# Shaping a Nanobody Interface on PTS Sugar Transporter Subunit IIA

The target is PTS sugar transporter subunit IIA from Enterococcus, possibly one domain of it. The binder is a nanobody, numbered here straight along its chain rather than by an antibody scheme.

Target sequence: MFGKWKKKTSLEISSPVKGEVIELSQVNDPVFASGVMGPGFAVIPEEGKIFAPLTGEVATVFPTKHAILLKSSGVDLLIHMGIDTVELAGKGFEVLVEPGQKVQMGTLIATIDLGYLIQQDKDPVILTLLPEYTGETVLQQQGPVAEGTLLMNVTRP

Starting nanobody sequence: EVQLVESGGGLVQPGGSLRLSCAASGRTDDIVGYGWFRQAPGKGRELVASIRRYGDRAYYPDSVEGRFTISRDNAKRMVYLQMNSLRAEDTAVYYCAAILYEDIDSNLNYWGQGTQVTVSS

In silico complex, binder last:
């Protein structure tokens, strides 16, 4: 019998956007900051190109295009683009992927018109969330990052 | 689709306790968490507790931490708020809310009708 203690395979999660990484608790929205949506991180975007933070499959593109759900190895990952942006009814967002589509970490999956969001008085912060994950997480760095910078590891179920 | 019914409010003296209950019904598969909000006259709604559907992690703002405890029973589809050491500033209508997978903006959250809590000598 092989040993009882096998290191679980980790899943790496990268920044979906070039910008400034902050903790979820620093997001200016009490529901997101409370952690009720699960662990994750936020990036104040410098640019409007949004890239897949992991290799996996597109599970859902939300009808208002402000959020995309990805899945990989039993882990669901939600990308939520901006605060209160469901109110924009899809304006300012272009999603470049479809449900069922496989993506690699770094695939361009959406674009945001940052000027439009700011004109509409919306916080454009990009949230990367793990709604069903119950394990421990550590944000690996804060501050300026490029898209694709590794920011978090999670344990596959 | 999701319906929430709060109960357990009432009049209580400062320093007293109340336990609020919230019954959830309907399509609950997309719920990722629950929150208790309160609204005092002339003020906006304030989050006072939240709990994830997955695991037992809960959140409280500084104003109520150590005094309020949120809990849930997923099998019964119930959410509770135990409020201890109540103060006059806790007087408000308390609302239970369900927080859904696809939207955490207030537009898509489901709310109950609220239950009044009054803390008065």
């Amino acid at each position: 019998m092989f040993g009882k203690w096998k290191k679980k395979t980790s899943l790496e999660i990268s920044s979906p956007v070039k910008g400034e990484v902050i903790e979820l608790s620093q997001v200016n929205d009490p529901v997101f900051a409370s952690g009720v949506m699960g662990p994750g991180f936020a990036v104040i975007p410098e640019e409007g190109k949004i890239f897949a933070p992991l290799t996996g499959e597109v599970a859902t593109v939300f009808p208002t295009k402000h959020a995309i759900l990805l899945k990989s190895s039993g882990v669901d990952l939600l990308i939520h683009m901006g605060i209160d942006t469901v109110e924009l009814a899809g304006k300012g967002f272009e999603v470049l992927v479809e449900p069922g589509q496989k993506v690699q970490m770094g695939t361009l999956i959406a674009t945001i018109d940052l000027g439009y969001l700011i004109q509409q008085d919306k916080d454009p912060v990009i949230l990367t969330l793990l709604p069903e994950y119950t394990g421990e997480t550590v944000l690996q760095q804060q501050g300026p990052v490029a898209e694709g910078t590794l920011l978090m590891n999670v344990t596959r179920p | 689709e999701v319906q929430l019914v709060e109960s357990g409010g009432g009049l209580v003296q400062p320093g007293g306790s109340l336990r609020l209950s919230c019954a959830a019904s309907g399509r609950t598969d997309d719920i990722v968490g629950y929150g208790w909000f309160r609204q005092a006259p002339g003020k906006g709604r304030e989050l006072v507790a939240s709990i994830r559907r997955y695991g037992d992690r809960a959140y409280y703002p500084d104003s109520v931490e150590g005094r309020f405890t949120i809990s849930r029973d997923n099998a019964k589809r119930m959410v509770y708020l135990q409020m201890n050491s109540l103060r006059a500033e806790d007087t408000a209508v308390y609302y239970c809310a369900a927080i859904l997978y696809e939207d955490i903006d207030s537009n898509l959250n489901y709310w109950g009708q609220g239950t009044q809590v009054t803390v008065s000598s």

All structures and outcomes below are computed: a structure prediction model judges each change in binding, and nothing has been measured in a laboratory.

## 1. Tyr59→Asn

The first candidate carries one mutation in CDR2, Tyr59→Asn, and it comes out behind the parent in the prediction. In the parent, the starting design, Tyr59 lies against the target's Ser34. Asn59 still touches Ser34, so the contact is reduced rather than abolished. A likely reason is size: Asn is much smaller than Tyr and lacks its aromatic ring, so it can cover less of the target's surface. The parent stays as it was.

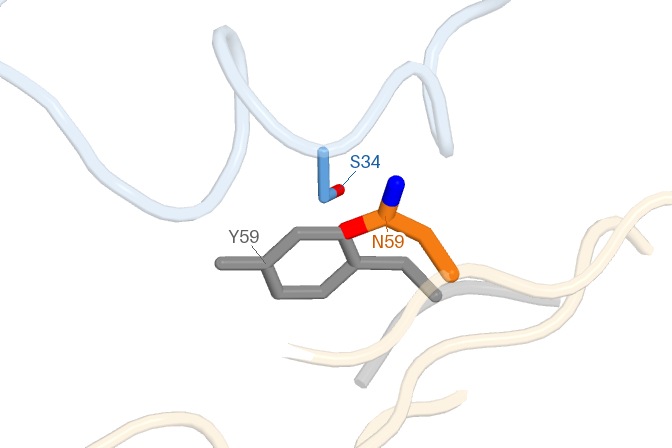
Close-up of Tyr59→Asn beside the target's Ser34, with the old side chain in gray, the new one in orange and the target's residue in blue. Throughout, dashed lines are the polar contacts of just the one model drawn; the text follows the consensus of the predictions, so the two can differ.

## 2. Ser50→Trp

Also in CDR2, this candidate replaces a small polar residue with the largest aromatic one. Ser50→Trp is predicted to bind far worse. The parent's Ser50 hydrogen-bonds to the target's Ser34 and touches Val36. For Trp50 the model gives no placement firm enough to read contacts from. The result suggests that this spot has room for a small side chain and little tolerance for a bulky one. The mutation is dropped.

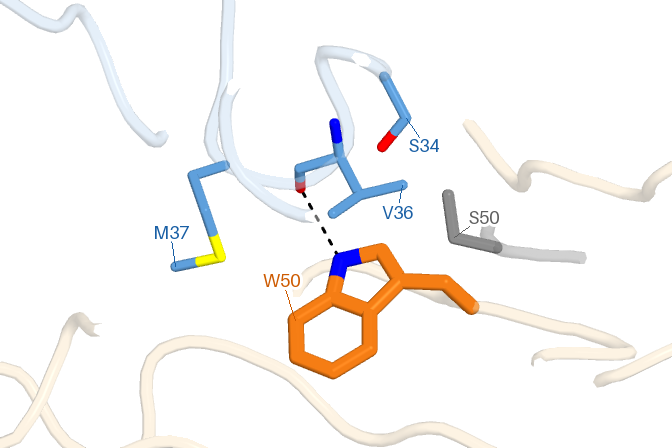
Close-up of Ser50→Trp, with the target's Ser34, Val36 and Met37 drawn.

## 3. Val32→Ala/Gly33→Thr/Arg52→Val

Two CDR1 mutations join one in CDR2, and predicted binding is much weaker. In the parent, Val32 rests on the target's Met37, while Gly33 only grazes Val36. Arg52 does more: it lies along Val36 and Gly38, and its side chain hydrogen-bonds to the backbone of Pro131 and Tyr133. The new contacts cannot be read reliably. Val has no polar group in its side chain with which to replace Arg52's hydrogen bonds, which probably contributes to the loss, but the three mutations are not separated here. The parent is unchanged.

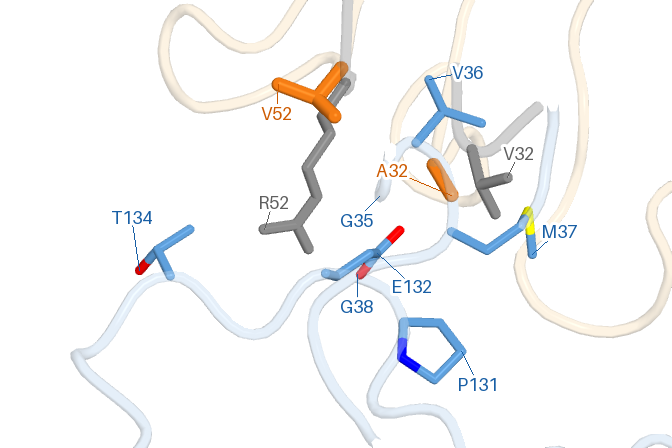
Close-up of Val32→Ala and Arg52→Val, with target residues including Val36, Met37, Gly38 and Pro131 drawn.

## 4. Glu102→Tyr/Ile104→Thr

This pair in CDR3 comes out ahead in the prediction and becomes the new parent. Glu102 sits against the target's Phe62, and Tyr102 keeps that contact. Ile104 touches Phe32, Met37 and His80; Thr104 keeps the first two but loses His80. One plausible reason for the gain is that an aromatic ring suits Phe62 better than a charged carboxylate does. Since both mutations arrive together, neither can be given the credit alone.

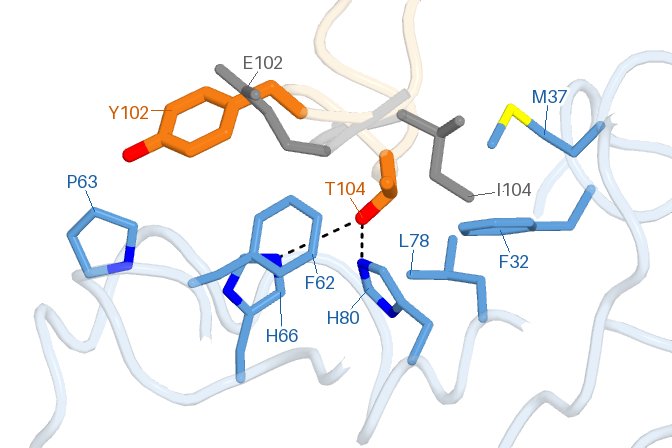
Close-up of Glu102→Tyr and Ile104→Thr, with target residues including Phe32, Met37, Phe62 and His80 drawn.

## 5. Ile99→Pro

A single mutation near the start of CDR3, Ile99→Pro, is predicted to be very harmful. The contacts alone would not suggest it. Ile99 touches the target's Val31 and Val36; Pro99 touches both and adds Met37. Elsewhere, Tyr102 reaches Leu69 and hydrogen-bonds to Asp76, and Thr104 meets Pro63. The cost must lie in something the contacts do not show, perhaps the rigidity that proline imposes on the loop. The parent keeps Ile99.

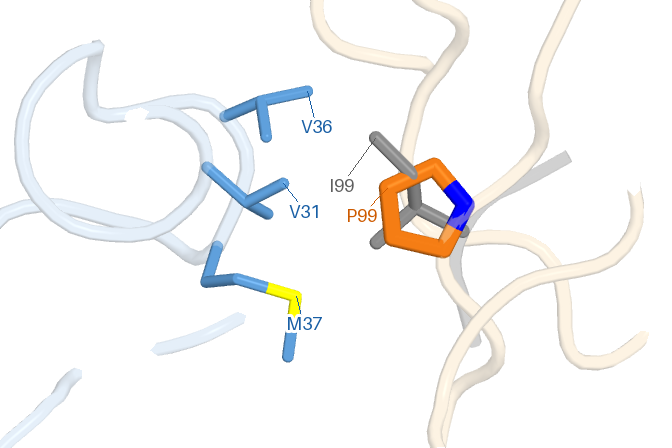
Close-up of Ile99→Pro, with the target's Val31, Val36 and Met37 drawn.

## 6. Ser50→Arg/Tyr54→Asn/Asp105→Tyr

Two CDR2 mutations and one in CDR3 leave this candidate far behind the parent in the prediction. Before the change, Ser50 hydrogen-bonds to the target's Ser34 and touches Val36, Tyr54 touches and hydrogen-bonds to Glu132, and Asp105 sits close to Asp84, a residue of the same negative charge. None of the replacements settles into a dependable position. Arg50 puts a long, charged side chain where a small one was, a likely source of trouble, though the other two mutations may share the blame. The parent is kept.

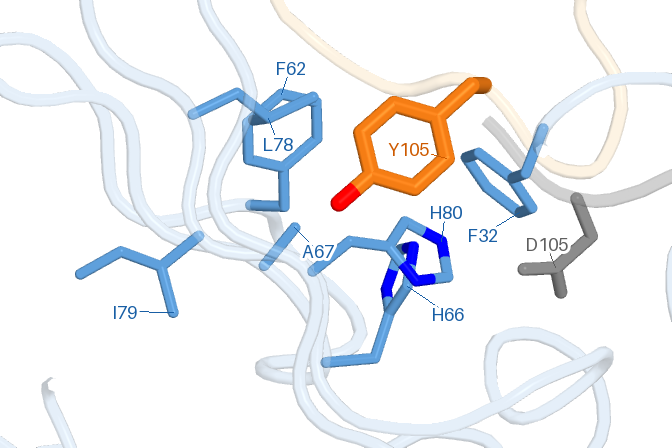
Close-up of Asp105→Tyr, the candidate laid onto the parent's pose, with target residues including Phe32, Phe62, His66 and His80 drawn.

## 7. Gly33→Lys/Tyr54→Pro/Ser106→Asn

One mutation in each CDR makes predicted binding much weaker, and the nanobody shifts on the target. Some contacts are gained. The side chain of Lys33 hydrogen-bonds to the backbone of Val36, and Asn106, replacing a Ser with no lasting contact, hydrogen-bonds to Thr64 and touches Pro63 and Val86. Against this, Pro54 has no lasting contact where Tyr54 held Glu132, and Ser50 loses both Ser34 and Val36. The new contacts probably do not repay those given up in the shift. The parent remains in place.

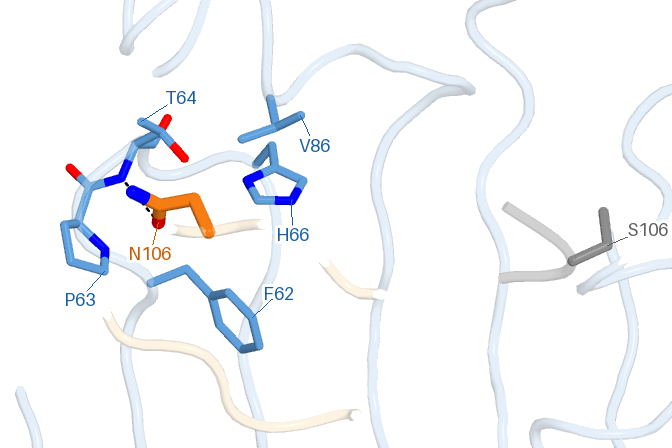
Close-up of Ser106→Asn, the old binder laid onto the new pose, with target residues including Pro63, Thr64 and Val86 drawn.

## 8. Ser50→Arg/Tyr59→Asp/Ser106→Gly

This candidate, with two mutations in CDR2 and one in CDR3, is expected to bind far worse. The parent's Ser50 has its hydrogen bond to the target's Ser34 and its contact with Val36, Tyr59 covers Ser34, and Ser106 has no lasting contact. The predicted pose is too uncertain to show what the new residues do. Asp59 is smaller than Tyr and has no aromatic ring, so lost coverage of Ser34 may be part of the problem, but Arg50 is present too. The parent does not change.

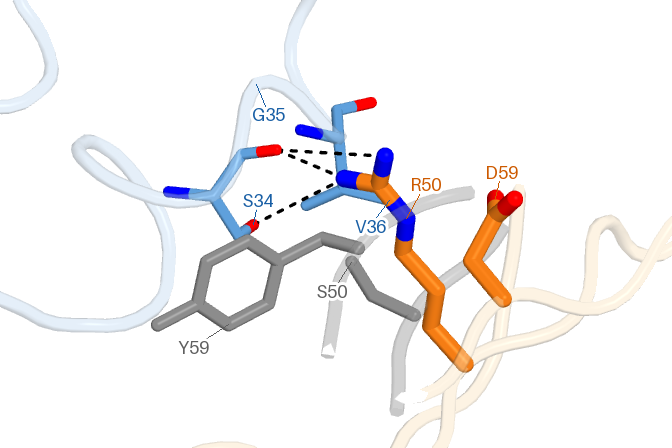
Close-up of Ser50→Arg and Tyr59→Asp, with the target's Ser34, Gly35 and Val36 drawn.

## 9. Ser50→Arg/Arg52→Phe/Thr104→Pro

Again the mutations span CDR2 and CDR3, and again the candidate is predicted to be much worse than the parent. Arg52 holds the backbone of the target's Pro131 and Tyr133 through side-chain hydrogen bonds, and Thr104 touches Phe32 and Met37. No trustworthy contacts emerge for the replacements. Phe52 is large, but its side chain cannot form Arg's hydrogen bonds, which may explain part of the loss. The combination hides each mutation's share, and the parent carries on.

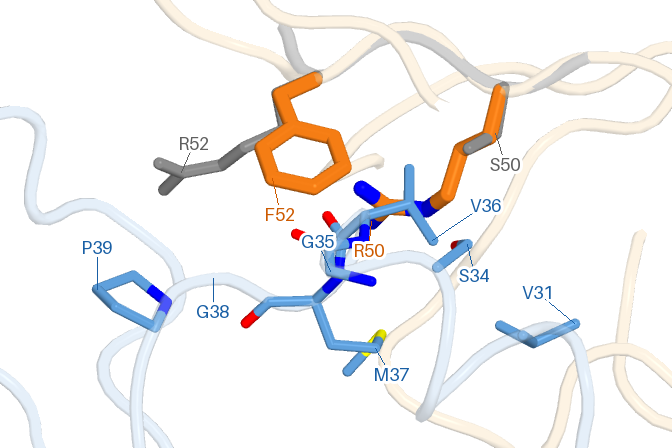
Close-up of Ser50→Arg and Arg52→Phe, the candidate laid onto the parent's pose, with target residues including Ser34, Val36, Met37 and Gly38 drawn.

## 10. Asp105→Gly

This single CDR3 mutation is predicted to be helpful, and the candidate becomes the new parent. Asp105 sits against the target's Asp84, where two negative charges face each other. Gly105 has only slight contact with Asp29, Val31 and Phe32. Little is gained in direct contact, so the improvement more likely comes from removing the repulsion between like charges. Because nothing else is mutated, the gain belongs to this position.

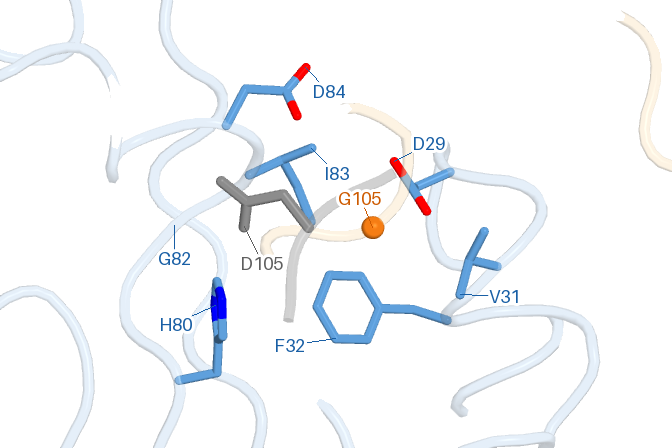
Close-up of Asp105→Gly, with target residues including Asp29, Val31, Phe32 and Asp84 drawn.

## 11. Arg57→Tyr/Tyr101→Ile/Asn107→Val

With one mutation in CDR2 and two in CDR3, this candidate falls behind the parent in the prediction. Arg57 forms a salt bridge with the target's Glu136, Tyr101 hydrogen-bonds to Glu132 while touching Phe62 and Pro131, and Asn107 hydrogen-bonds to Glu87. Afterwards, Tyr57 bonds to the backbone of Ser34, Ile101 touches Met37, Leu78 and Pro131, and Val107 touches Met37. Greasy contacts thus replace polar ones to acidic residues, a probable reason for the weaker prediction. The parent is retained.

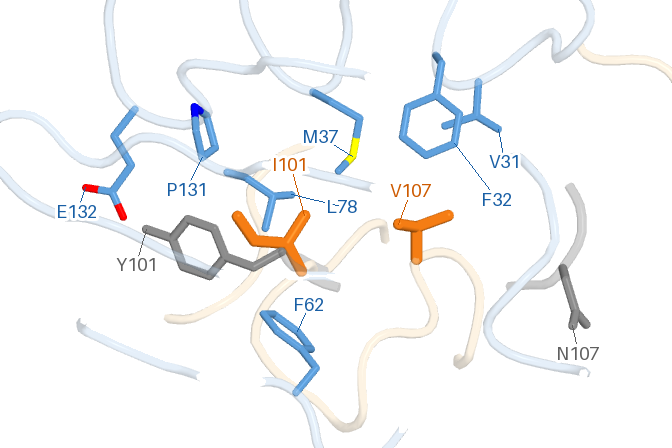
Close-up of Tyr101→Ile and Asn107→Val, with target residues including Met37, Phe62, Pro131 and Glu132 drawn.

## 12. Arg52→Gly/Ser106→Pro/Leu108→Val

Predicted binding is far weaker for this candidate, and its pose moves. Gly52 merely brushes the target's Val36, and Arg52's side-chain hydrogen bonds to the backbone of Pro131 and Tyr133 are gone, although Arg57 now reaches the Tyr133 backbone. In the parent, Ser106 hydrogen-bonds to Asp29 through its backbone and to Asp84; Pro106 instead touches Phe32, Met37 and His80. Val108 makes firmer contact with Val31 than Leu108 did. The lost hydrogen bonds at 52 and 106 probably outweigh these gains, though the shares are unknown. The parent holds.

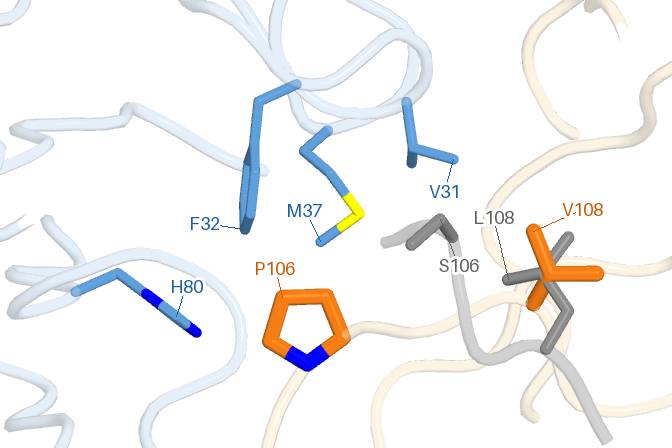
Close-up of Ser106→Pro and Leu108→Val, the old binder laid onto the new pose, with the target's Val31, Phe32, Met37 and His80 drawn.

## 13. Leu100→Gly/Tyr102→Trp/Thr104→Asn

All three mutations lie in CDR3, and together they are expected to help; this candidate becomes the new parent. Tyr102 touches the target's Phe62, whereas Trp102 also covers Thr60, Ala67, Leu69 and Leu78, keeping its backbone hydrogen bond to His66. Thr104 makes contacts but no hydrogen bonds. Asn104 bonds through its side chain to His80, Thr85 and the backbone from Gly82 to Val86, and pairs backbone to backbone with Asp84. Position 100 only skims Met37 before and after. Broader aromatic cover and richer hydrogen bonding probably both matter, but the trial does not separate them.

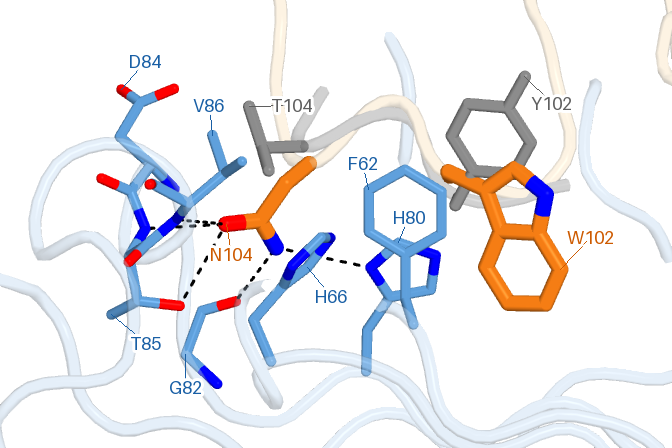
Close-up of Tyr102→Trp and Thr104→Asn, with target residues including Phe62, His80, Asp84 and Thr85 drawn.

## 14. Asp103→Asn/Asn104→Met

This neighboring pair is predicted to bind worse than the parent. Asp103 has only faint contact with the target, and Asn103 has none that lasts. The larger change is at 104, where Met lies lightly near His66 and His80 and the whole hydrogen-bond network of Asn104 disappears. The backbone hydrogen bonds of Tyr101 to His80 and Trp102 to His66 go as well. A nonpolar Met side chain cannot replace Asn's hydrogen bonds, the likeliest reason for the loss. The parent is not replaced.

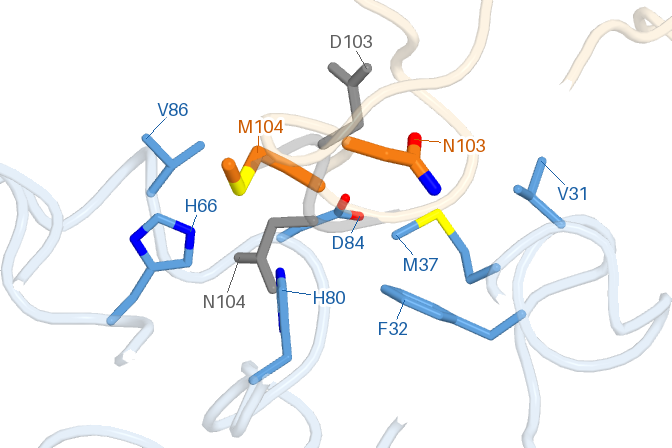
Close-up of Asp103→Asn and Asn104→Met, with target residues including Met37, His66, His80 and Asp84 drawn.

## 15. Trp102→Tyr/Asn104→Pro

Here both mutations fall on CDR3 residues with extensive contacts, and the candidate comes out behind in the prediction. Trp102 covers the target's Thr60, Phe62, Ala67, Leu69 and Leu78; Tyr102 touches only Val86. Pro104 meets Phe32 and Met37 but has none of Asn104's hydrogen bonds. Ser106 also loses its side-chain bonds to Asp29 and to the backbone of Val31. The joint loss of aromatic cover and polar contacts fits the result, without showing which costs more. The parent stands.

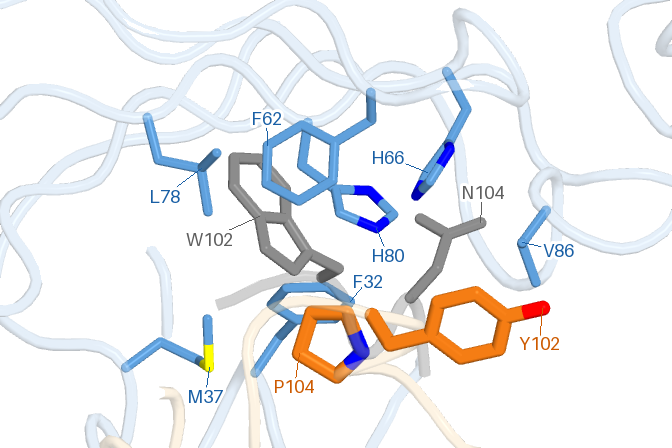
Close-up of Trp102→Tyr and Asn104→Pro, with target residues including Phe32, Phe62, Leu78 and Val86 drawn.

## 16. Gly33→Leu/Tyr54→His

One mutation in CDR1 and one in CDR2 are together predicted to be very harmful. In the parent, Gly33 scarcely meets the target's Val36, and Tyr54 rests on Glu132. The model does not place either replacement with confidence, so the contacts cannot explain the drop. Leu33 adds bulk where Gly has no side chain, which may crowd the interface; the effect of His54 cannot be judged separately. Neither mutation is carried forward.

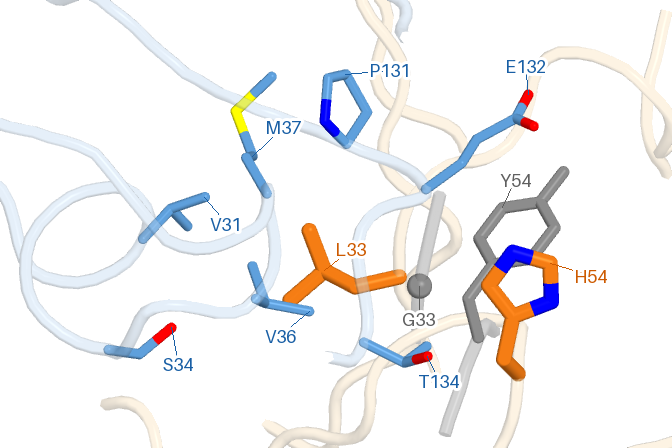
Close-up of Gly33→Leu and Tyr54→His, the candidate laid onto the parent's pose, with target residues including Val36, Met37, Pro131 and Glu132 drawn.

## 17. Tyr101→Gly/Trp102→Tyr

This candidate is predicted to bind far worse than the parent. Tyr101 touches the target's Leu78 and Pro131 and hydrogen-bonds to Glu132, while Trp102 covers the patch around Phe62. After the change, Gly101 has little contact, and Tyr102 takes over Pro131 and Glu132 while touching Leu69. Asn104 loses contact with His66 and Ile83 and its bond to the Gly82 backbone. One aromatic residue is now left to do the work of two, a reasonable explanation for the large loss. The parent is kept.

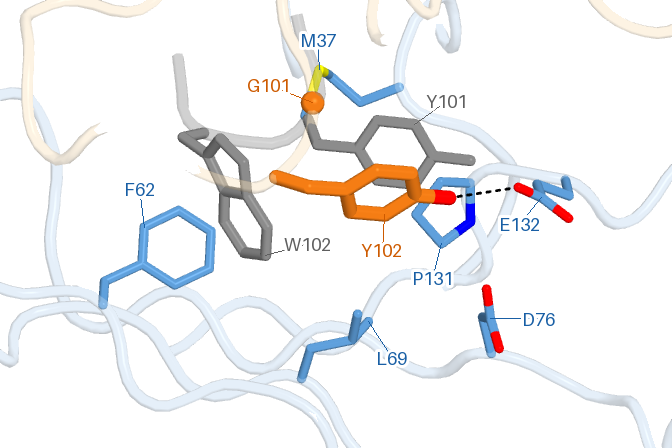
Close-up of Tyr101→Gly and Trp102→Tyr, the old binder laid onto the new pose, with target residues including Phe62, Leu69, Pro131 and Glu132 drawn.

## 18. Tyr34→Met/Asp103→Gly

A CDR1 mutation and a CDR3 mutation make this candidate's predicted binding weaker. Residue 34 only skirts the target's Val36 in either form. Gly103 gains a backbone hydrogen bond to His80, but Tyr101 loses its own, along with its contact with Leu78, and Asn104 no longer touches His66. Meanwhile Tyr54 and Asp56 meet Thr134, and Asn107 bonds to Glu87. With gains and losses this mixed, the contacts do not settle why the prediction falls. The parent is unchanged.

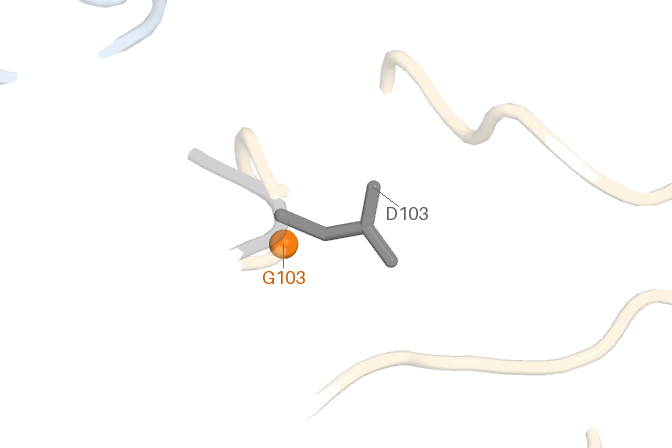
Close-up of Asp103→Gly, where no target residue is close enough to be drawn.

## The overall best and what this target wants

The overall best is the candidate from section 13. Relative to the starting design it carries Leu100→Gly, Glu102→Trp, Ile104→Asn and Asp105→Gly, and it is predicted to bind far better.

Final nanobody sequence: EVQLVESGGGLVQPGGSLRLSCAASGRTDDIVGYGWFRQAPGKGRELVASIRRYGDRAYYPDSVEGRFTISRDNAKRMVYLQMNSLRAEDTAVYYCAAIGYWDNGSNLNYWGQGTQVTVSS

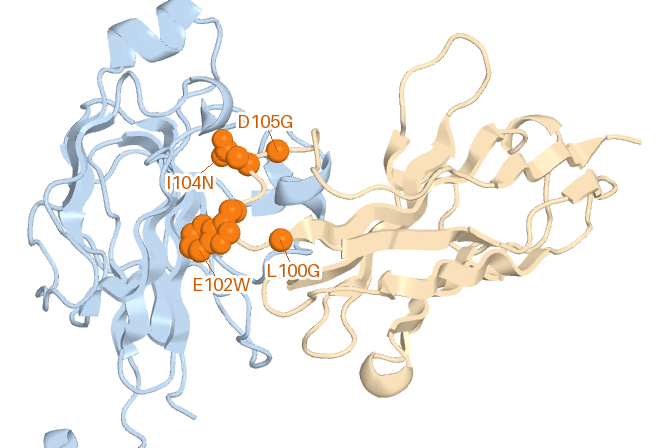
The whole final complex, with the target in pale blue, the binder in pale orange and the side chains that differ from the start as orange spheres.

The predictions favor a CDR3 that combines aromatic cover with hydrogen bonding. At 102, a broad aromatic side chain suits the target's patch of Phe62, Ala67, Leu69 and Leu78; Trp is the best choice seen, though always tested with other mutations. At 101, Tyr reaches Pro131 and Glu132, and Ile and Gly both appear in weaker combinations. At 104, Asn fits the polar stretch from Gly82 to Val86, where Met and Pro lose its hydrogen bonds. At 105, the evidence is cleaner: Gly is favored over Asp, and negative charge near the target's Asp84 is best avoided.

CDR2 calls for a small polar Ser at 50, beside Ser34 and Val36. Trp fails there alone, and Arg appears only in combinations that do much worse. Arg52 seems valuable for its grip on the backbone of Pro131 and Tyr133; Val, Phe and Gly all come with large losses, each among other mutations. Tyr59 is favored over Asn for covering Ser34, and Tyr54 is prudent to keep beside Glu132.

Elsewhere, Ile99 should not become Pro, even though the contacts look sound. Gly33 and Ser106 are also best left alone, with the caution that their replacements were never tested singly. The wider lesson is to match each side chain to its surroundings: aromatic on the greasy patch, hydrogen-bonding along the polar backbone, small where space seems short, and no acid facing an acid.